Mutational analysis of a minibinder against a nucleotidyltransferase domain protein

A surface that mixes aromatic and charged side chains poses two chemical problems at once: a binder must cover the nonpolar groups while replacing the water that the neighbouring polar groups lose. The site examined here, on a nucleotidyltransferase domain-containing protein from Hyphomicrobiales, was of this kind, with tryptophans, tyrosines and leucines interspersed among acidic and basic residues. All structures and binding effects described below were computed rather than measured.

Target sequence: MSASKASTADLYAPPDDVAVNQAIEEYARAVREVYGPRVKGVYLFGSRARGDHTPASDADIAVVLDDGNWRNWTEIKRLTDIAYDLLVETGADVEAWPVRVSEWKDPACHQNPDLVRRMQRDQRPVGSQDG

Starting sequence of the 94-residue minibinder: MSKKEKLKKIVKKLLEMAEEMLENIETTPDEEMEERIKKLEELSEKDFPLAKKVAKVMSLKKENYPSPQEYQYVILKKLLPIFKKRLKFLESQD

Structure prediction before any mutation:
């Protein structure tokens, strides 16, 4: 994108797929840094995982975390703040969803089971999985 | 006032509104926040490129979030950089 203009019709020219894929990897890395061993998986799902996305499509990310006494507000805020930094730096629009590992294993326990089932159906692991 | 200066004023107001809403999100009733978000969307329609980006953010499905507060936070955090970048662009045309 030219430094002179994000133009008249679109404030952010969307990043290309290579740049978004790099941002997804960077997001997963940042999440693992913040949460450490609490992270049980980081998965791309939705249109980008299925390959039917457009350049403007969000990158939907499921962040599977240890159960425990965490609040949705705390985790959604934290994951969203990481995504905000990435959006500012790269233009990549990440939408992240914390999911308890118990609810990942049994979607019927989740408040929105169909969402978790979609995550699992589409899922592609992202970020480093090294131990 | 020129068109550019009118647009800058609108975008500055949008940014101020979004920042204040984020600052007060934990203490503002859900109905009031919903009305303020509608006002942000309506005001953004005065700047067509901005309106397009805001509409995309507003397409996020409220029912996918555990409560209105989480939805509101995500919406505002996505809008904030859009408003900041639009303002920077308009200012670079001085």
């Amino acid at each position: 994108m030219s430094a002179s203009k994000a133009s008249t019709a679109d404030l952010y020219a969307p990043p290309d797929d290579v740049a978004v894929n790099q941002a997804i990897e960077e997001y997963a890395r940042a999440v693992r840094e913040v949460y450490g061993p609490r992270v049980k998986g980081v998965y791309l799902f939705g249109s980008r995982a299925r390959g039917d996305h457009t350049p403007a499509s969000d990158a939907d990310i499921a962040v599977v975390l240890d159960d425990g006494n965490w609040r949705n507000w705390t985790e959604i805020k934290r994951l969203t703040d990481i995504a905000y930094d990435l959006l500012v730096e790269t233009g990549a629009d990440v939408e992240a969803w914390p999911v308890r590992v118990s609810e990942w294993k049994d979607p019927a326990c989740h408040q929105n089971p169909d969402l978790v089932r979609r995550m699992q159906r589409d899922q592609r692991p992202v970020g480093s999985q090294d131990g | 006032m020129s068109k550019k200066e009118k647009l800058k004023k609108i975008v500055k107001k949008l940014l101020e509104m979004a920042e204040e809403m984020l600052e007060n999100i934990e203490t503002t009733p859900d109905e009031e926040m919903e009305e303020r978000i509608k006002k942000l969307e309506e005001l953004s329609e005065k700047d067509f490129p901005l309106a397009k980006k805001v509409a995309k953010v507003m397409s996020l499905k409220k029912e996918n979030y555990p409560s209105p507060q989480e939805y509101q936070y995500v919406i505002l955090k996505k809008l904030l950089p859009i408003f900041k970048k639009r303002l920077k662009f308009l200012e670079s045309q001085d």

In the starting model, the binder met the target mainly through its fourth helix and the preceding loop. Each mutant was made from, and compared with, the best binder then available, termed the parent sequence. Residues belong to the binder unless assigned to the target.

1. Predicted affinity for the mutant combining glutamate 70 to aspartate, tyrosine 73 to phenylalanine and isoleucine 82 to leucine fell sharply. In the parent, Glu70 hydrogen-bonded to the backbone of target Trp73, while Tyr73 lay against target Trp73, Lys77 and Thr80 and hydrogen-bonded to target Asp81. Shortening the acid and removing the hydroxyl could have disrupted both bonds, but the mutant could not be placed reliably, and no single cause was established.

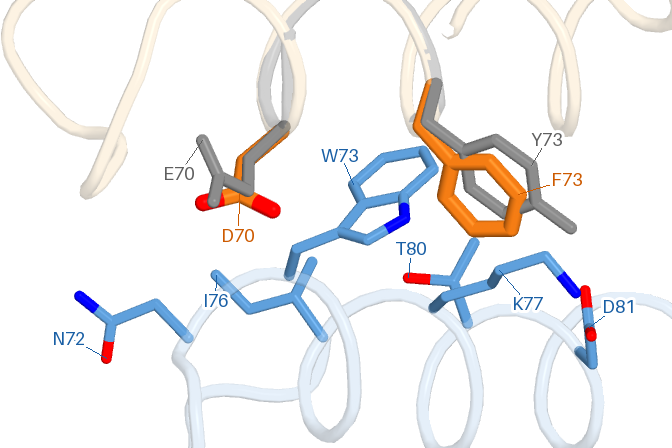
Tyrosine 73 to phenylalanine and glutamate 70 to aspartate, overlaid on the parent pose, with old side chains gray, new ones orange and target residues, including Trp73 and Asp81, blue. Only one of the repeated predictions is pictured each time, with dashes for its possible hydrogen bonds; only those that persist from model to model count as bonds in the text.

2. For asparagine 64 to serine with valine 74 to isoleucine, the predicted effect on binding was neutral. Serine rested against target Trp97 as asparagine had, and the larger Ile74 made fuller contact with target Ile76. This added packing brought no evident benefit, and the parent was retained.

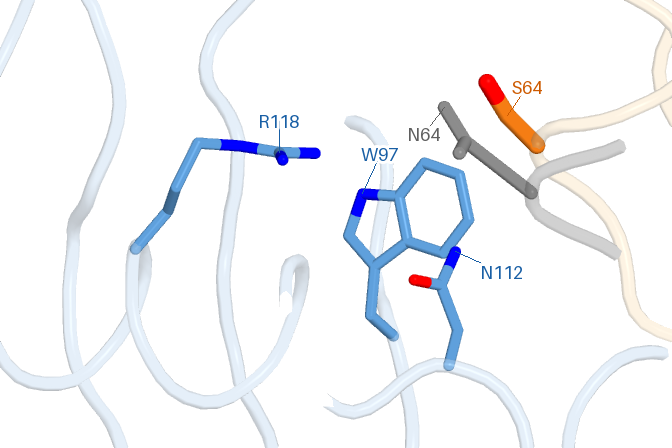
Asparagine 64 to serine, with target Trp97, Asn112 and Arg118.

3. When leucine 50 to isoleucine, glutamate 70 to alanine and leucine 80 to tyrosine were tried together, modelled binding dropped. Ala70 still touched target Ile76 but lost both the packing and the hydrogen bond at target Trp73. Tyr80 remained against target Tyr84, which lost its hydrogen bond from binder Lys84. Either polar loss may have contributed.

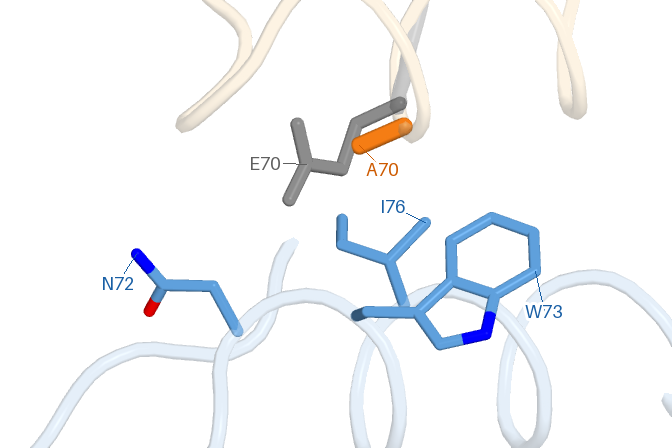
Glutamate 70 to alanine, with target Asn72, Trp73 and Ile76.

4. With phenylalanine 89 to lysine, the binder was predicted to hold the target more loosely. Phe89 had no persistent target contact in this parent, and lysine only grazed target Thr8 and Leu11, so the contacts offered little explanation.

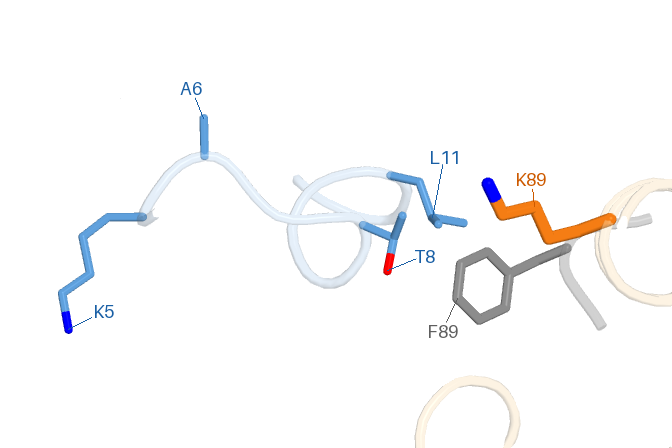
Phenylalanine 89 to lysine, with target Lys5, Ala6, Thr8 and Leu11.

5. The computed consequence of glutamate 26 to tyrosine with tyrosine 73 to asparagine was a large loss in complex formation. Both original residues had leaned on target Trp73, and no dependable bound arrangement emerged for the mutant. Asparagine was probably too small to replace the ring at position 73, although the mutation at 26 could also have been responsible.

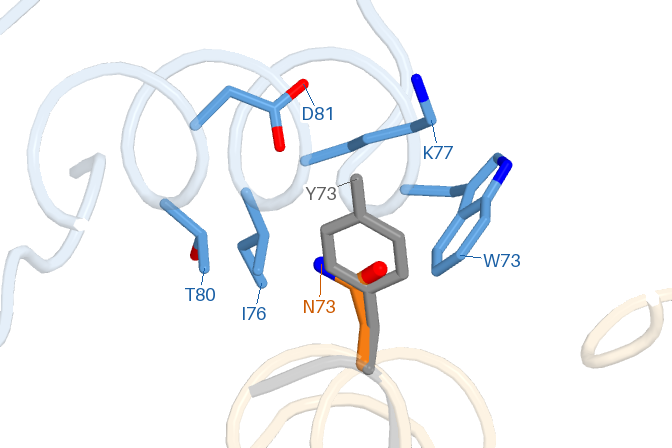
Tyrosine 73 to asparagine, overlaid on the parent pose, with target Trp73, Lys77, Thr80 and Asp81.

6. Under serine 67 to glutamate, predicted affinity rose, and this mutant became the parent sequence. Neither residue at this loop position made lasting contact with the target. Nearby, Glu70 gained a hydrogen bond to target Asn72 and Pro66 lost contact with target Ile76, suggesting an indirect effect on how the loop led into the fourth helix.

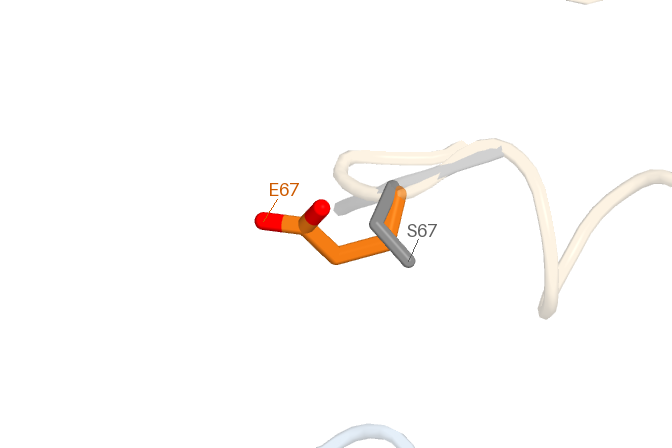
Serine 67 to glutamate, with no target residue near enough to be drawn.

7. Predicted affinity for the proline 66 to glycine mutant stayed about the same. Proline had packed against target Gln111, which glycine merely brushed. Neither that contact nor the rigidity of proline appeared essential, and the parent was kept.

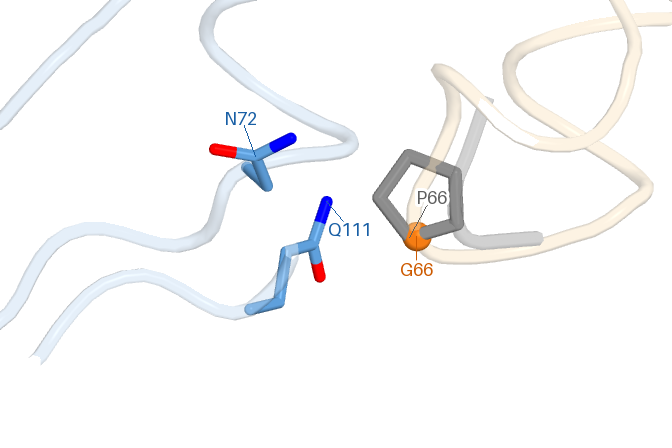
Proline 66 to glycine, with target Asn72 and Gln111.

8. For glutamine 69 to aspartate with phenylalanine 89 to tryptophan, the computed verdict on binding was strongly unfavorable. Position 69 stayed against target Trp73, whereas position 89 exchanged the contact with target Leu11 seen in this parent for one with target Thr8. A carboxylate beside an aromatic ring, or a poorly fitting indole, might have been costly, but the two were not separated.

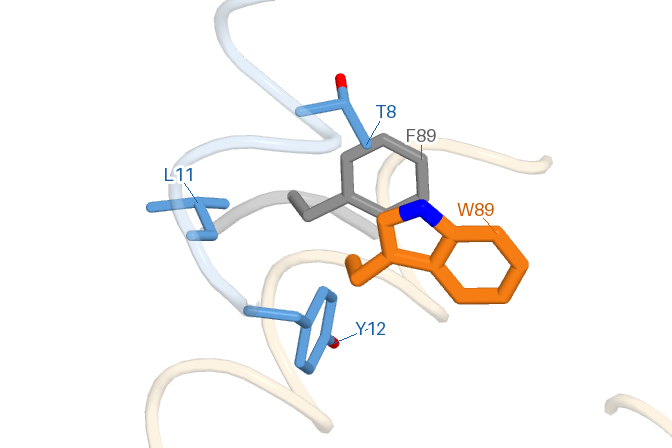
Phenylalanine 89 to tryptophan, with target Thr8, Leu11 and Tyr12.

9. When leucine 60 to isoleucine, asparagine 64 to aspartate and proline 66 to glycine were combined, modelled binding rose, and all three were carried forward. Asp64 kept the packing against target Trp97 and added a backbone hydrogen bond to it, contact with target Leu115 and a salt bridge to target Arg118. Ile60 and Gly66 scarcely reached the target, and Glu70 lost its bond to the backbone of target Trp73. The contacts made position 64 a plausible contributor, but it was not changed alone.

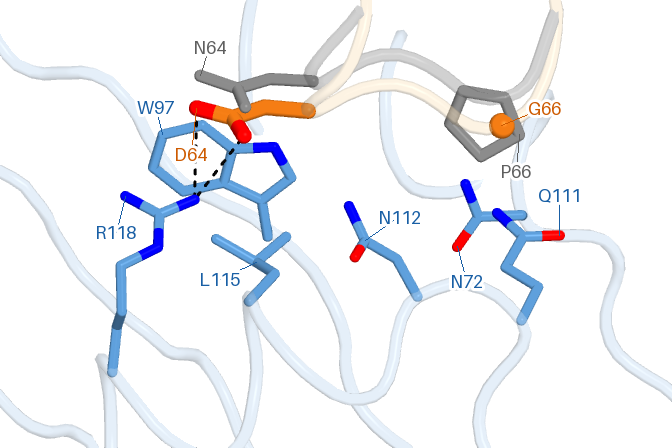
Asparagine 64 to aspartate and proline 66 to glycine, with target Trp97, Gln111, Leu115 and Arg118.

10. With glutamine 69 to threonine and arginine 86 to tyrosine, the binder was predicted to hold the target more tightly, and both entered the parent sequence. Thr69 preserved the contact with target Trp73. Where arginine had met only target Tyr12, Tyr86 also covered target Thr8 and Leu11, a largely nonpolar patch plausibly suited to a ring. Ile82 gained packing and a backbone hydrogen bond at target Tyr12, and Lys78 a salt bridge to target Glu95, although Ile25 and Lys53 each lost an interaction. The gain could be assigned only to the pair.

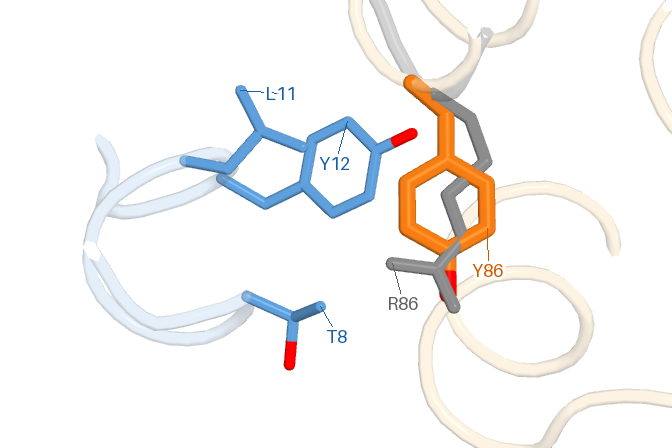
Arginine 86 to tyrosine, with target Thr8, Leu11 and Tyr12.

11. Predicted affinity for the mutant carrying leucine 50 to glutamine, aspartate 64 to asparagine and glycine 66 to phenylalanine was essentially unchanged, and it was not adopted. The salt bridge to target Arg118 became a hydrogen bond, Gln50 bonded to target Thr8, and Phe66 lay against target Asn72, His110 and Gln111. Either these additions offset the lost charge or that charge mattered little.

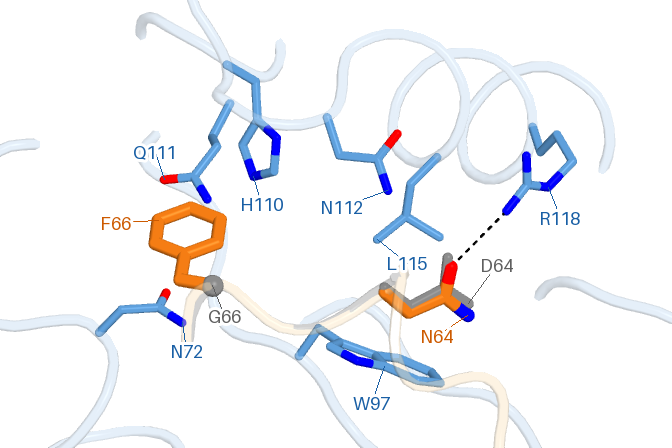
Aspartate 64 to asparagine and glycine 66 to phenylalanine, with target Asn72, Trp97, His110, Gln111 and Arg118.

12. Under lysine 61 to glutamate, expected affinity held steady, and the parent was retained. The mutation removed a positive charge from the vicinity of target Arg118, but glutamate found no stable partner. The apparent repulsion may have been weak, as is common between solvated charges.

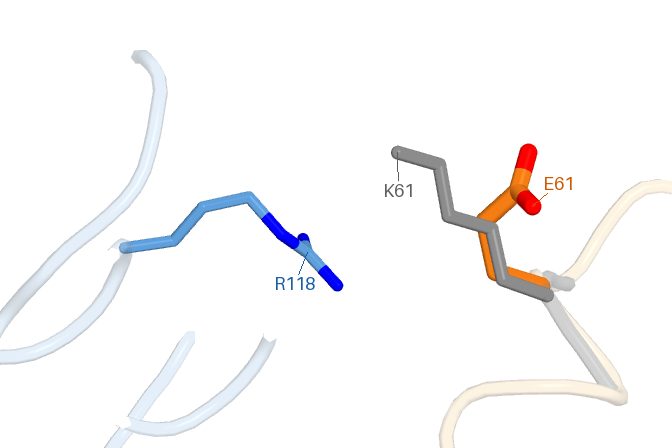
Lysine 61 to glutamate, with target Arg118.

13. Predicted affinity for the tyrosine 73 to leucine mutant fell steeply. Tyrosine had packed along the target helix from Trp73 to Asp81 and hydrogen-bonded to the latter, whereas leucine yielded no reliable complex. This single mutation isolated position 73 and implied that hydrophobicity alone was insufficient there. Ring and hydroxyl together were probably needed, consistent with the earlier phenylalanine and asparagine mutants.

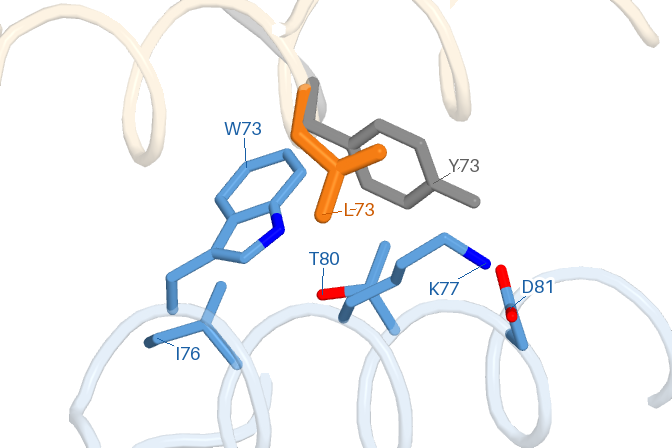
Tyrosine 73 to leucine, overlaid on the parent pose, with target Trp73, Lys77, Thr80 and Asp81.

14. For isoleucine 60 to leucine with lysine 85 to methionine, the predicted effect on binding was unfavorable. Position 60 remained peripheral. Methionine kept the packing against target Leu11 but could not donate lysine's hydrogen bond to its backbone, and Lys78 lost a salt bridge to target Asp58. Such losses may have outweighed a new bridge between Lys56 and target Asp93.

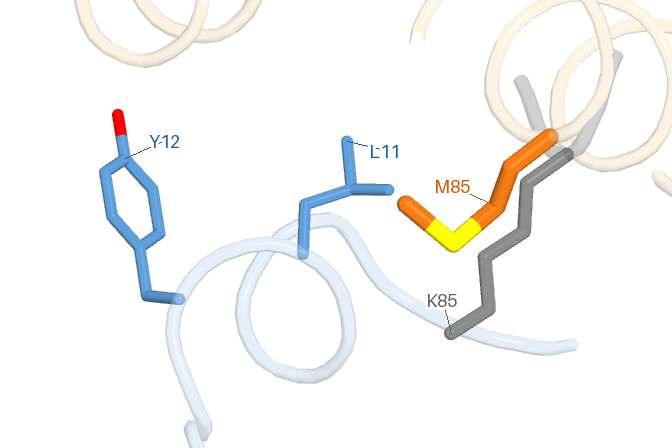
Lysine 85 to methionine, with target Leu11 and Tyr12.

15. When glutamate 63 to glutamine was tried, modelled binding held steady, leaving the parent in place. Both residues formed a backbone hydrogen bond with target Asn112, an interaction that presumably did not depend on side-chain charge.

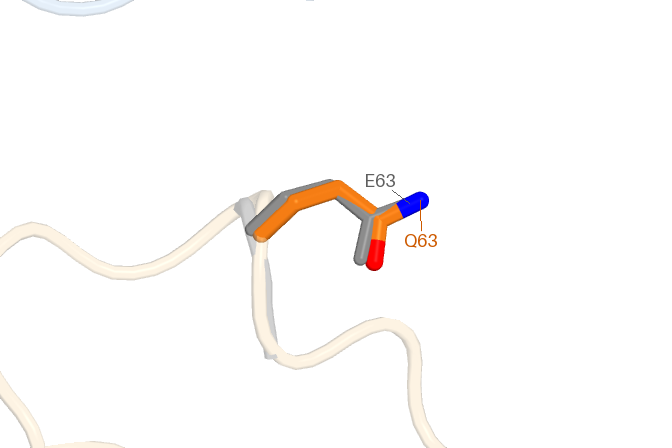
Glutamate 63 to glutamine, with no target residue near enough to be drawn.

16. With tyrosine 73 to histidine, lysine 85 to arginine and tyrosine 86 to arginine, the binder was predicted to hold the target far more loosely. The original residues had supplied hydrogen bonds to target Asp81 and Leu11 and aromatic cover for two patches. No trustworthy complex was obtained, so the loss could not be apportioned, although it matched the other replacements of Tyr73.

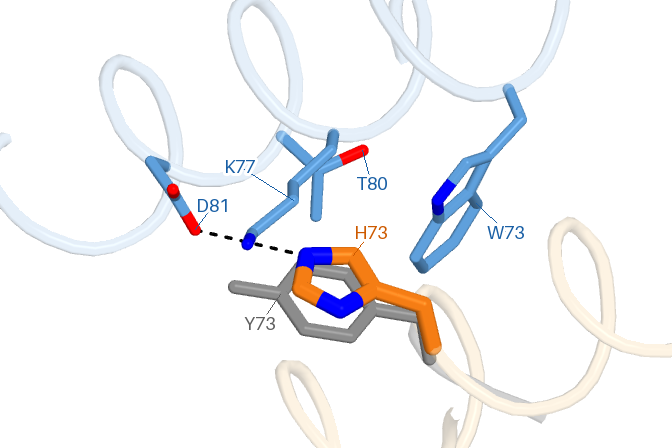
Tyrosine 73 to histidine, overlaid on the parent pose, with target Trp73, Lys77, Thr80 and Asp81.

17. The computed consequence of isoleucine 60 to histidine, tyrosine 65 to lysine and tyrosine 73 to histidine was a large loss of binding. His73 retained much of tyrosine's packing but no longer reached target Asp81. His60 bonded to target Glu95 in place of Tyr65, Lys65 bonded to the backbone of target Ala96, and the loop lost its backbone hydrogen bonds with target Asn112 and Trp97. Both the shorter ring and the disturbed loop could have contributed.

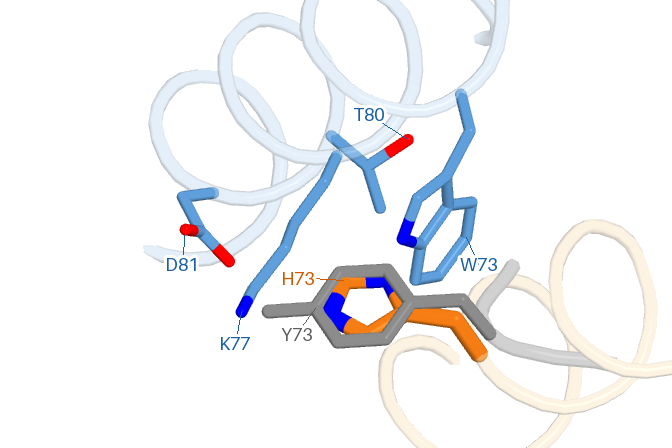
Tyrosine 73 to histidine, with target Trp73, Lys77, Thr80 and Asp81.

18. Under aspartate 64 to glutamate, predicted affinity remained about the same, and the mutation was not kept. Glutamate reproduced the interactions with target Trp97, Leu115 and Arg118, suggesting that the loop could accommodate an extra methylene group.

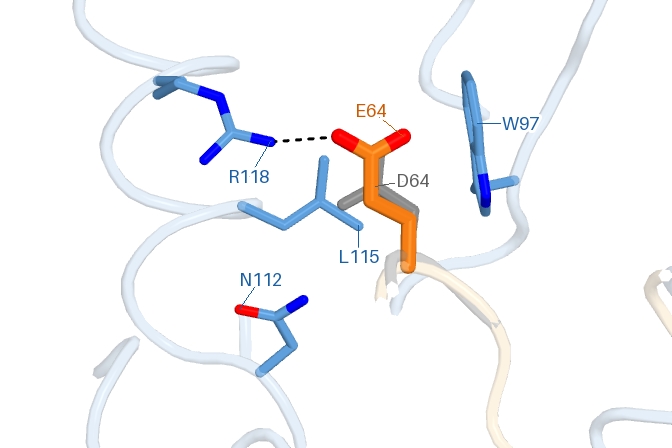
Aspartate 64 to glutamate, with target Trp97, Asn112, Leu115 and Arg118.

The best design overall was mutant 10, which differed from the start by Ile60, Asp64, Gly66, Glu67, Thr69 and Tyr86. It was predicted to bind far better than the starting sequence, and its interface was modelled with confidence.

Final sequence: MSKKEKLKKIVKKLLEMAEEMLENIETTPDEEMEERIKKLEELSEKDFPLAKKVAKVMSIKKEDYGEPTEYQYVILKKLLPIFKKYLKFLESQD

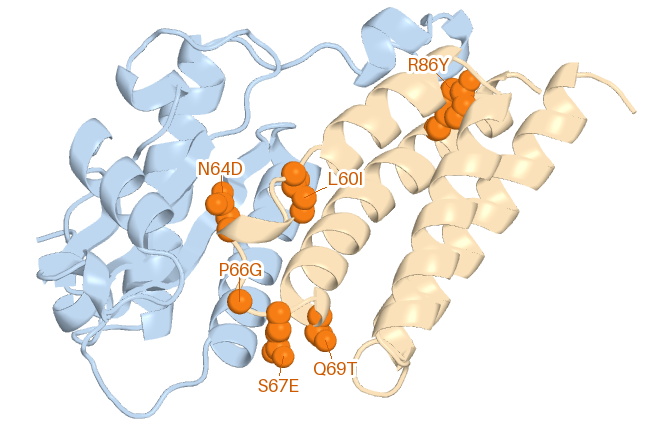
The final complex, with the target pale blue, the binder pale orange and side chains that differ from the start as orange spheres.

Taken together, the predictions favored a binder anchored by Tyr73, its ring against the target helix and its hydroxyl within reach of target Asp81. Around this anchor, the best model placed Glu70 at target Asn72 and Trp73, and binder Lys56, Lys77 and Lys78 against the target's carboxylates, although these lysines were never varied. The target's N-terminal patch was covered by the aromatic Tyr86 and Phe89, with Lys85 as a hydrogen-bond donor. In the loop, the favored arrangement comprised Glu67, Tyr65 against target Trp97 and Glu95, and a polar residue at 64 able to reach target Arg118, while positions 61, 63 and 66 tolerated the substitutions tried. The predictions argued against replacing Tyr73 or placing lysine at 89. Less certainly, because the evidence came from combined mutations, they also disfavored a shorter side chain at 70, methionine at 85, and aspartate at 69 paired with tryptophan at 89.